Notebook: a nanobody against a BrnT family toxin

The target is a bacterial BrnT family toxin, the toxin half of a toxin-antitoxin pair, and the binder is a nanobody. Everything here is computed, not measured: the structures are models, and each verdict on binding is a prediction drawn from them.

Target sequence: MRIVDIIWRPEIIDKLSWKHGVTAEEVDQVLFGHPLFRKVQKGQIPGENVYAAFGRTESGRYLTVFFIYKQSREALVLTARDMDSSERKAYERR

Starting nanobody: QVQLVESGGGLVQAGGSLRLSCAASGYTSSLDVMGWFRQAPGKEREGVAAMELRDGDTLYADSVKGRFTISRDKGKNTVYLQMDSLKPEDTATYYCAAFEDGTYTSGEFHWGQGTQVTVSS

Folding the sequences together gives this model.
């Protein structure tokens, strides 16, 4: 999967900071780093499915980022949080 | 439609306390998070406190940790912000906020009208 850019809704930036203490910069670092991608759900629009990206920030934080992969190859970020323990173990075994 | 009604703002001396409340009504079953943002004149709106409605987990801005406490009514979508040890820097319009989760889709914020908190020295 190749992501060419991120679509940010301003309210999602606020929600990530408010609910999870996650910054847009940290999400950028994961999505444009070397994440592990997984399809998690079919989207409402054909060809635009929901994915998870598992990756590490530059500071070493383990994040799970959920996004819609648009037909334009842009990622519309839905949410992000710290990985749980099973996600971190799976990520580390890859 | 979700409606948020907040109350409890006012004028208080530094070191004093206030308690804000916010009740959510309407279609509240999909609300994920409730809490507060604040905005001082000439500044960007900032998150103050958030509570996940499913499990009650909380997060606070560093500037208010140990002084502010978010809580909720048992069985209702009403949250409270207990604000202790208030400082002049806490002077702002405080907005109740709720985030409606759209399960693997875009969610949306709902905002109250705001309540003024003024802390005098």
């Amino acid at each position: 999967m190749r992501i060419v850019d991120i679509i940010w809704r301003p309210e999602i930036i606020d929600k990530l900071s408010w609910k999870h203490g996650v910054t847009a910069e940290e999400v950028d670092q994961v999505l444009f780093g070397h994440p592990l991608f997984r399809k998690v759900q079919k989207g409402q629009i054909p060809g635009e499915n929901v994915y998870a990206a598992f990756g590490r920030t530059e500071s070493g934080r383990y994040l799970t980022v959920f996004f819609i992969y648009k037909q334009s190859r842009e990622a519309l970020v839905l949410t992000a949080r710290d990985m749980d323990s099973s996600e971190r173990k799976a990520y580390e075994r890859r | 439609q979700v409606q948020l009604v907040e109350s409890g703002g006012g004028l208080v001396q530094a070191g004093g306390s206030l308690r804000l409340s916010c009740a959510a009504s309407g279609y509240t079953s999909s609300l994920d998070v409730m809490g507060w943002f604040r905005q001082a004149p000439g500044k960007e709106r900032e998150g103050v406190a958030a509570m996940e409605l499913r499990d009650g987990d909380t997060l606070y801005a560093d500037s208010v940790k140990g002084r502010f406490t978010i809580s909720r009514d048992k069985g209702k979508n009403t949250v409270y912000l207990q604000m202790d040890s208030l400082k002049p820097e806490d002077t702002a319009t405080y907005y109740c906020a709720a985030f409606e989760d759209g399960t693997y889709t875009s969610g949306e914020f709902h905002w109250g009208q705001g309540t003024q908190v003024t802390v005098s020295s």

Numbering runs sequentially along each chain, so the nanobody positions do not follow an antibody numbering scheme.

The site poses a mixed chemical problem. One face is a target helix carrying acids (E11, D14), bases (K15, K19), the greasy I12 and the large aromatic W18, with H20 near its end. Beside it lie strands with V40, Q41, V50, I68, L76 and L78, and loops that contribute R9 and Q44. A binder has to bury the greasy surface without stranding the charges around it.

In the starting model, W18 of the target sits at the center. The binder's V33, F37, A50, A97 and F109 all pack against it, and the backbones of W36 and A49 hydrogen-bond to it. Around this core, the binder's D32 forms a salt bridge with K19, E52 packs on K19, L59 packs on H20, and F99 lies against I12 and K15. Further along CDR3, Y104 covers V40, Q41 and F66, while S106 and the backbone of G107 hydrogen-bond to R9. Each mutant below carries one swap and is compared with the parent, meaning the best design at that point. The starting nanobody is the first parent.

1. The first swap is F to M at position 109, late in CDR3. The mutant scores below the parent, which stays in place. In the parent, F109 packs on the target's E11, D14, K15 and W18. M109 keeps only E11 and W18, although L59 elsewhere picks up packing on K19. Methionine is greasy too, but it has no aromatic ring; the likely loss is the broad, flat surface that phenylalanine lays across this part of the helix.

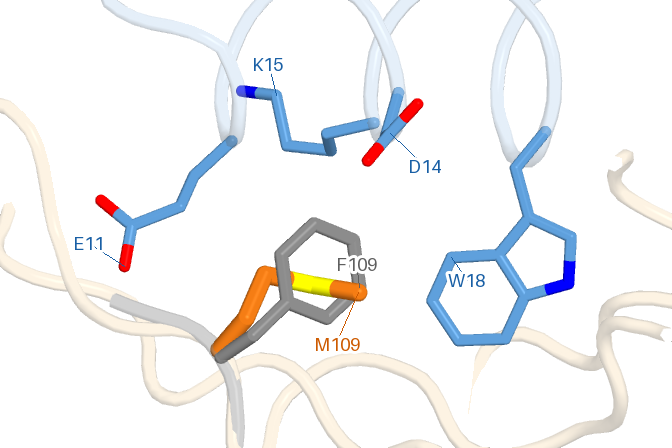
F to M at position 109, with the old side chain gray, the new one orange, and the target's E11, D14, K15 and W18 blue. Here and below, any dashes link polar atoms that lie close in one sampled model; the description keeps to bonds found in a majority of the models.

2. Next is T to K at position 103, in the middle of CDR3. The swap is predicted to impair binding, and the parent is kept. Neither T103 nor K103 has a steady contact with the target, so the new positive charge finds no partner. The one recorded change is next door, where the binder's Y104 no longer packs on F66. That may contribute, but the contacts do not really account for the result.

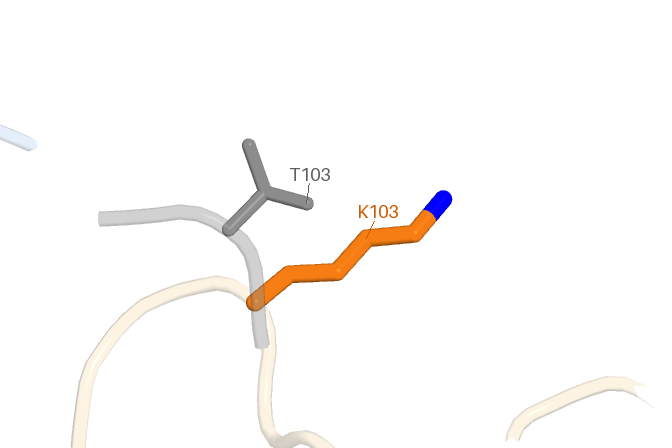
T to K at position 103, where no target residue is close enough to be drawn.

3. Here the swap is V to F at position 33, in CDR1. The modelled interface deteriorates badly, and the parent carries on. V33 packs on the target's W18 and K19, in the crowded center of the site. With F33 the model no longer settles on a placement it can trust, so the new contacts cannot be read. A plausible reason is size: the phenyl ring needs more room than valine does.

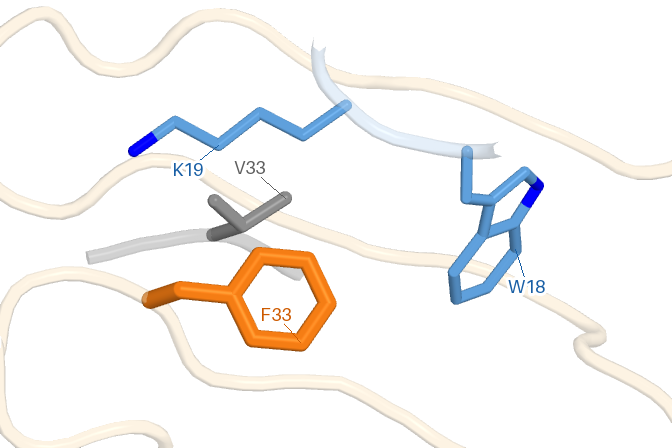
V to F at position 33, shown with the target's W18 and K19.

4. This mutant carries F to D at position 99, in CDR3. It scores below the parent, which remains the reference. F99 packs on I12 and K15 of the target. D99 still packs on K15 and gains salt bridges with both K15 and K19, but its contact with I12 is gone. Elsewhere, the binder's E52 lets go of K19, G107 loses its backbone hydrogen bond to R9, and F109 no longer packs on D14. The new charge pairs apparently do not repay the lost greasy surface.

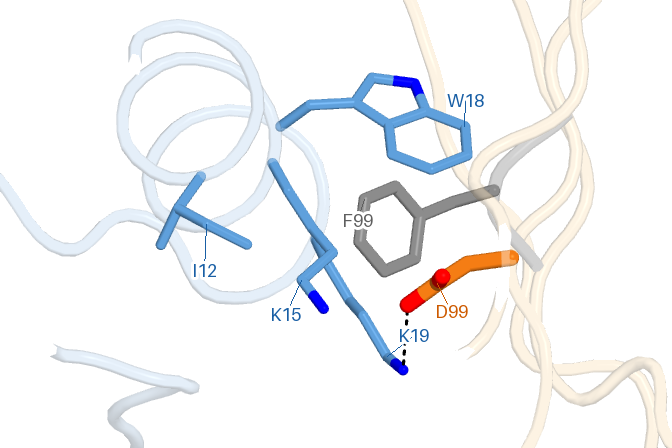
F to D at position 99, shown with the target's I12, K15, W18 and K19.

5. The swap is A to W at position 50, at the start of CDR2. Predicted binding drops sharply, and the parent is retained. A50 is a small residue packed directly on the target's W18. With W50 in its place, no dependable arrangement of the two proteins emerges. Stacking two tryptophans can sound attractive, but the probable difficulty is bulk, since the largest natural side chain replaces one of the smallest.

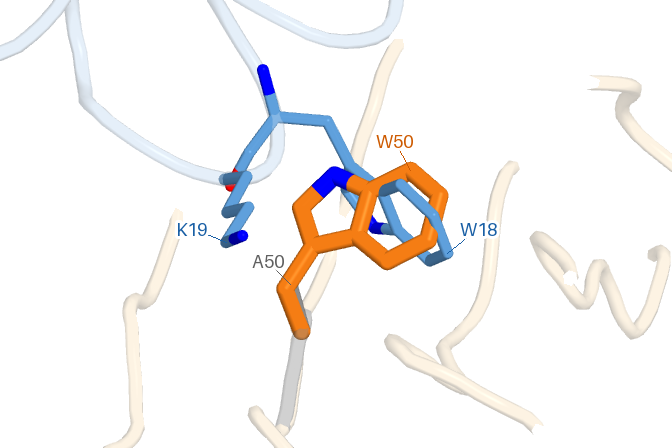
A to W at position 50, laid onto the parent's pose, with the target's W18 and K19.

6. Position 103 returns, now with T to L. The mutant scores below the parent, and the parent stands. This time the new side chain does reach the target: L103 packs on Q41, where T103 had no steady contact. Y104 also gains Q44 while losing F66, and S106 gains I12. On paper that is a net gain in contacts, so the contacts do not explain the lower score. One possibility is that a greasy side chain against the polar Q41 is a poor match.

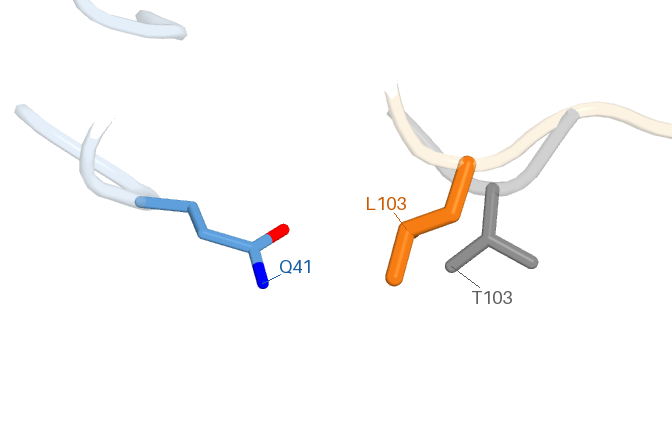
T to L at position 103, shown with the target's Q41.

7. The swap is G to E at position 35, at the end of CDR1. The modelled interface deteriorates severely, leaving the parent as it was. G35 has no side chain and only grazes the target's W18. Once glutamate is there, the predicted complex loses its definition and offers no contacts to compare. The simplest inference is that there is little space here for a side chain.

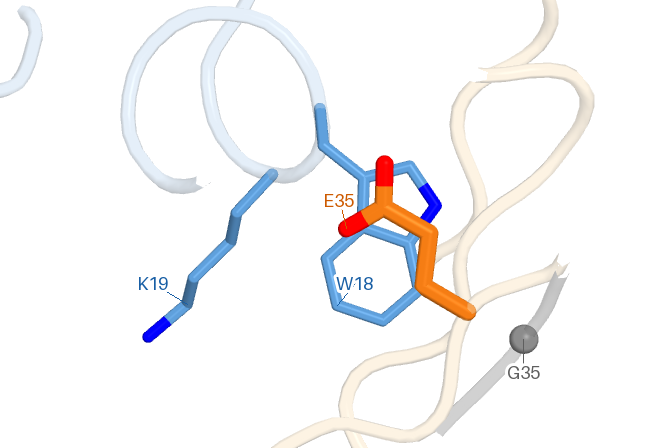
G to E at position 35, laid onto the parent's pose, with the target's W18 and K19.

8. Now E to D at position 52, in CDR2. This swap is predicted to improve binding, and the mutant becomes the new parent. E52 packs on the target's K19 without a salt bridge; D52 packs there and forms one. Nearby, the binder's D32 adds a salt bridge with K15 and packing on K19, while Y104 exchanges F66 for Q44. Both side chains at 52 carry a negative charge, so the shorter aspartate probably just suits the distance to K19 better.

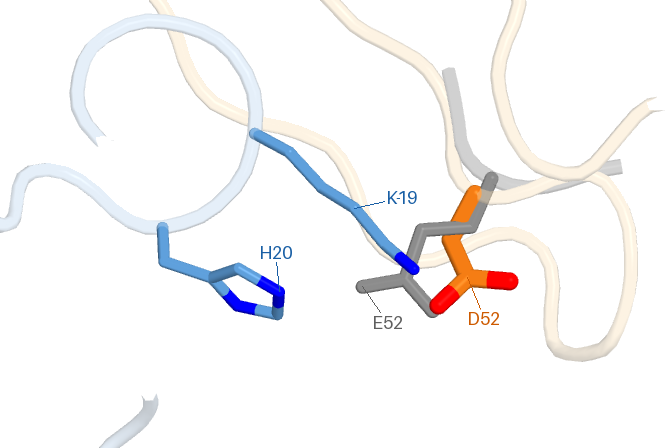
E to D at position 52, shown with the target's K19 and H20.

9. On the parent with D52, the swap is S to P at position 106, in CDR3. The mutant scores above the parent and takes over from it, so D52 and P106 now travel together. S106 hydrogen-bonds to the target's R9 and packs on R9, I12 and L78. P106 keeps only the packing on R9 and L78. T105 gains Q44, but Y104 gives up Q44, and the framework residue R45 loses a salt bridge with D14. The list shows more lost than won, so it does not explain the gain; proline's restricted backbone may help by holding the loop in shape.

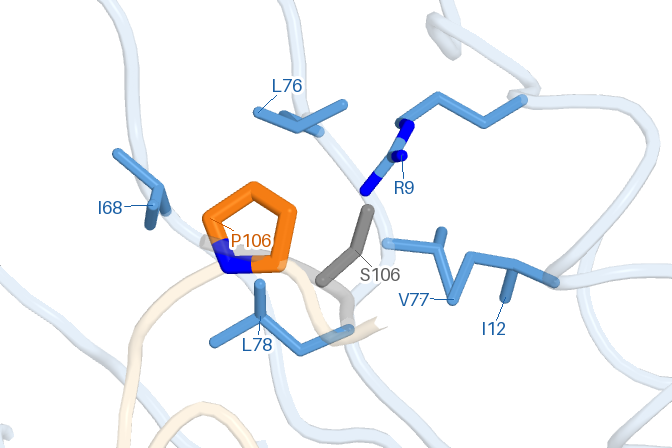
S to P at position 106, shown with the target's R9, I12, I68, L76, V77 and L78.

10. The swap is Y to V at position 104, in CDR3. The mutant scores level with the parent, which is kept. Y104 packs on the target's V40, Q41 and V50. V104 holds Q41 and V50, drops V40 and adds Q44, while the backbone hydrogen bond from G107 to R9 disappears. Valine is much smaller but still greasy, which may be enough for this patch.

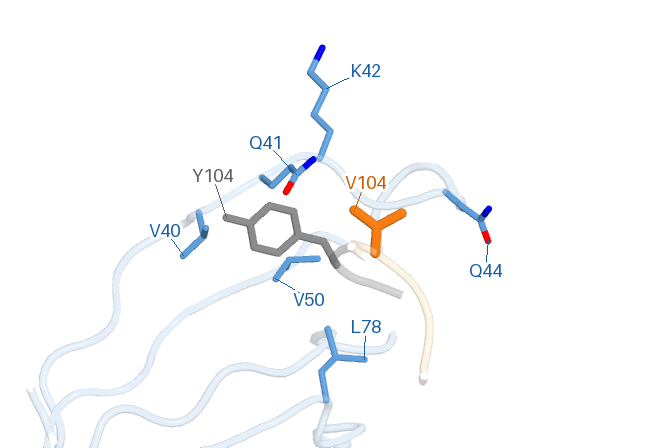
Y to V at position 104, shown with the target's V40, Q41, K42, Q44, V50 and L78.

11. Here E becomes L at position 108, in CDR3. The swap is predicted to impair binding, and the parent is unchanged. E108 makes only a marginal contact with the target's E11, and L108 does the same. Removing a negative charge beside an acid might look helpful, yet the prediction does not reward it. With the contacts the same before and after, the cause stays open.

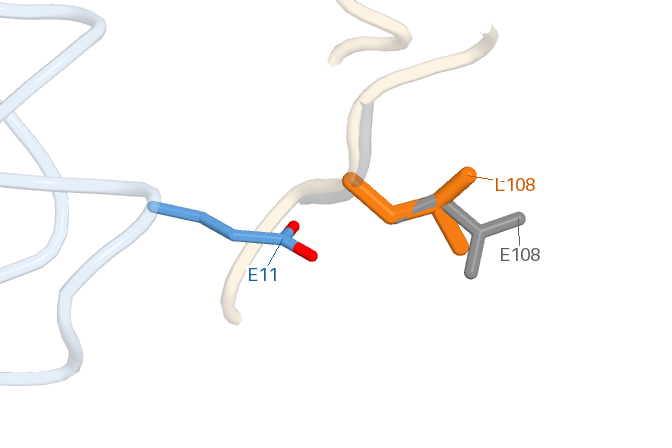
E to L at position 108, shown with the target's E11.

12. Position 35 comes up again, this time with G to A. Predicted binding falls steeply, and the parent holds. The change is as small as a side chain can be: one methyl group where glycine brushes the target's W18. Even so, the model cannot place this mutant with any confidence. Together with the glutamate mutant, this suggests that the tight spot resists added bulk of any size.

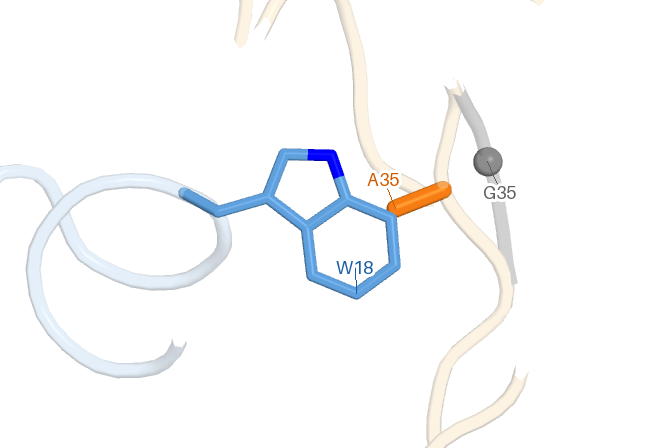
G to A at position 35, laid onto the parent's pose, with the target's W18.

13. The swap is L to I at position 59, at the far end of CDR2. The modelled interface deteriorates strongly, and the parent remains. L59 packs on the target's H20, whereas I59 packs on K19 instead. The two side chains have the same atoms and similar greasiness, differing only in where they branch. That shape difference may move the contact, but one shifted contact hardly explains so large a drop.

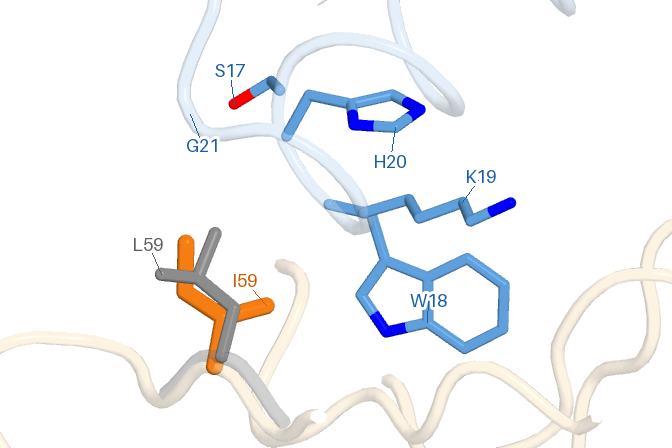
L to I at position 59, shown with the target's S17, W18, K19, H20 and G21.

14. This mutant has T to N at position 105, in CDR3. It scores about the same as the parent, which is not replaced. T105 packs on the target's Q44; N105 only skims Q44 and L78. Across the interface, D32 no longer packs on K19. These are modest losses at a polar edge of the site, and exchanging one small polar side chain for another seems to matter little.

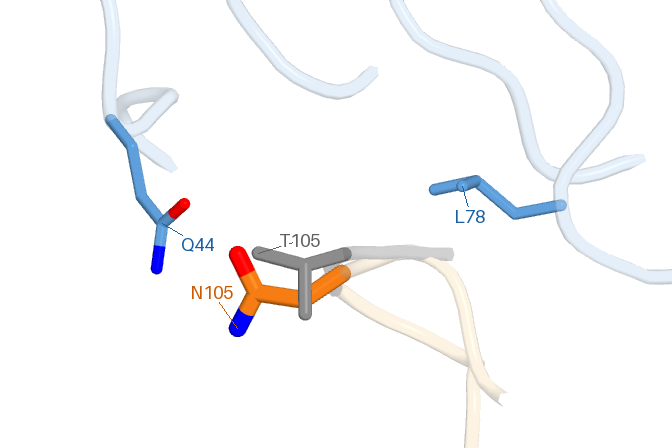
T to N at position 105, shown with the target's Q44 and L78.

15. The swap is A to H at position 97, at the base of CDR3. The mutant scores far below the parent, and the parent is carried on. A97 packs on the target's W18 with a single methyl group. Histidine puts a ring there, and the modelled complex no longer has a pose worth reading in detail. The likely objection is again size, in a place where the partners already sit close together.

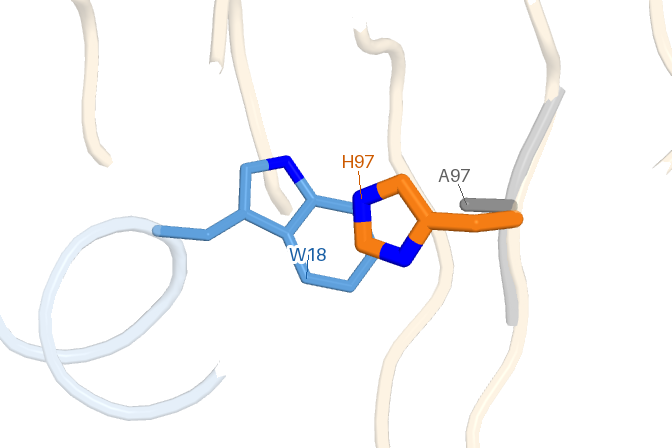
A to H at position 97, laid onto the parent's pose, with the target's W18.

16. F to D at position 99 is tried once more, now in the parent with D52 and P106. The swap is predicted to impair binding severely, and the parent is kept. F99 again starts out packed on the target's I12 and K15. This time D99 yields no trustworthy pose, so there are no salt bridges to weigh against the loss. As before, a charged side chain seems a poor stand-in for an aromatic one beside I12.

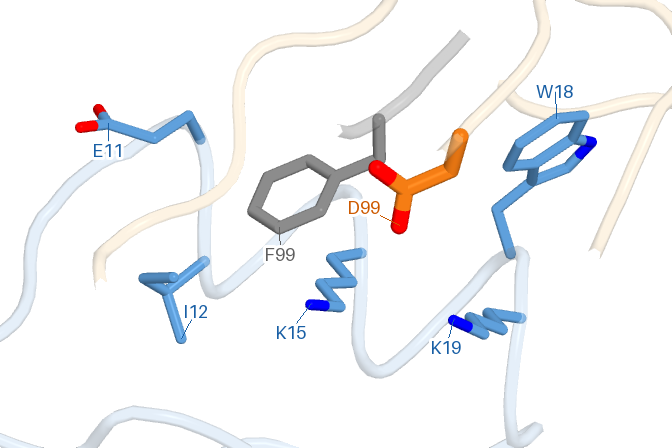
F to D at position 99, shown with the target's E11, I12, K15, W18 and K19.

17. Back at position 97, the swap is A to G. The modelled interface deteriorates, plainly but less than with histidine, and the parent stays. A97 packs on the target's W18, while G97 merely skims it. Removing the methyl group probably leaves a small gap against the tryptophan. Of the three residues modelled at this position, alanine scores best.

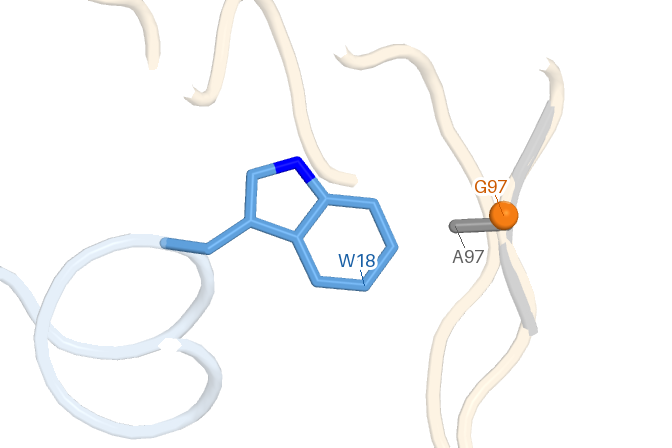
A to G at position 97, shown with the target's W18.

18. The swap is F to S at position 99. Predicted binding falls far below that of the parent, which continues. The packing of F99 on the target's I12 and K15 is what is at stake, and with S99 the model finds no reliable arrangement. Serine is small and polar, and it brings no charge that could clash or pair. That points to the missing greasy ring as the common problem at this position.

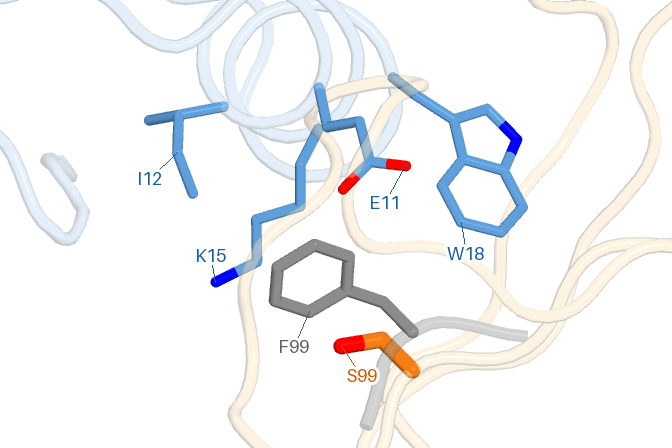
F to S at position 99, laid onto the parent's pose, with the target's E11, I12, K15 and W18.

19. Last, D to I at position 52. The mutant scores far below the parent, so the parent is retained. D52 both packs on the target's K19 and forms a salt bridge with it. I52 keeps the packing but cannot make the salt bridge. Losing the negative charge opposite a lysine is the likely reason.

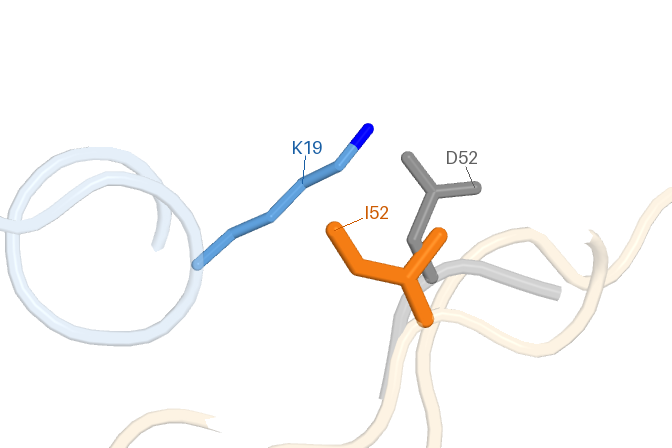
D to I at position 52, shown with the target's K19.

The overall best design is therefore the parent from trial 9, which differs from the start by D52 and P106. It scores far above the starting nanobody, and its interface is modelled with confidence. Whether it binds in reality is unknown.

Final nanobody: QVQLVESGGGLVQAGGSLRLSCAASGYTSSLDVMGWFRQAPGKEREGVAAMDLRDGDTLYADSVKGRFTISRDKGKNTVYLQMDSLKPEDTATYYCAAFEDGTYTPGEFHWGQGTQVTVSS

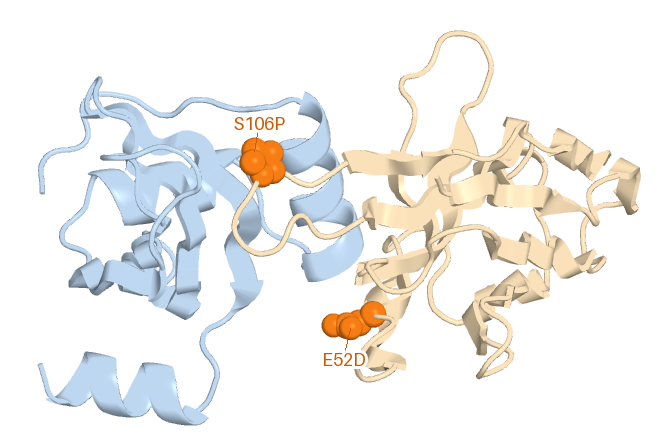
The whole final complex, with the target pale blue, the binder pale orange, and the side chains that differ from the start as orange spheres.

What does this target want from a binder? The predictions favor a close, snug fit around W18. Small residues do that work at positions 35, 50 and 97. Glycine at 35 tolerates neither alanine nor glutamate, alanine at 50 does not give way to tryptophan, and alanine at 97 outscores both the smaller glycine and the larger histidine. Valine at 33 belongs to the same group, since phenylalanine is strongly disfavored there. The backbones of W36 and A49 add hydrogen bonds to W18.

Around that center, the helix favors aromatic surface. F99 covers I12 and K15, and neither aspartate nor serine replaces it; aspartate fails to do so in two different parents, even when it wins salt bridges. F109 spans E11, D14, K15 and W18 better than methionine does, though only that one alternative is modelled. Leucine at 59 is strongly preferred to isoleucine, for reasons the contacts leave unclear.

The lysines call for acid, placed at the right reach. Aspartate at 52 scores above glutamate and far above isoleucine, and it pairs with K19 while D32 pairs with both K15 and K19. D32 itself is never varied, so its share is untested.

The outer part of CDR3 is more forgiving in places. Valine matches tyrosine at 104, and asparagine matches threonine at 105. Proline is favored over serine at 106, near R9 and L78, perhaps through loop shape more than contacts. Position 103 gains nothing from lysine or leucine, and position 108 is better left as glutamate than changed to leucine.

The things to avoid, then, are added bulk against W18, polar or charged replacements for the aromatic at 99, and the loss of the acid facing K19. A longer list of contacts is also no guarantee: leucine at 103 gains contacts and scores lower, while proline at 106 loses several and scores higher.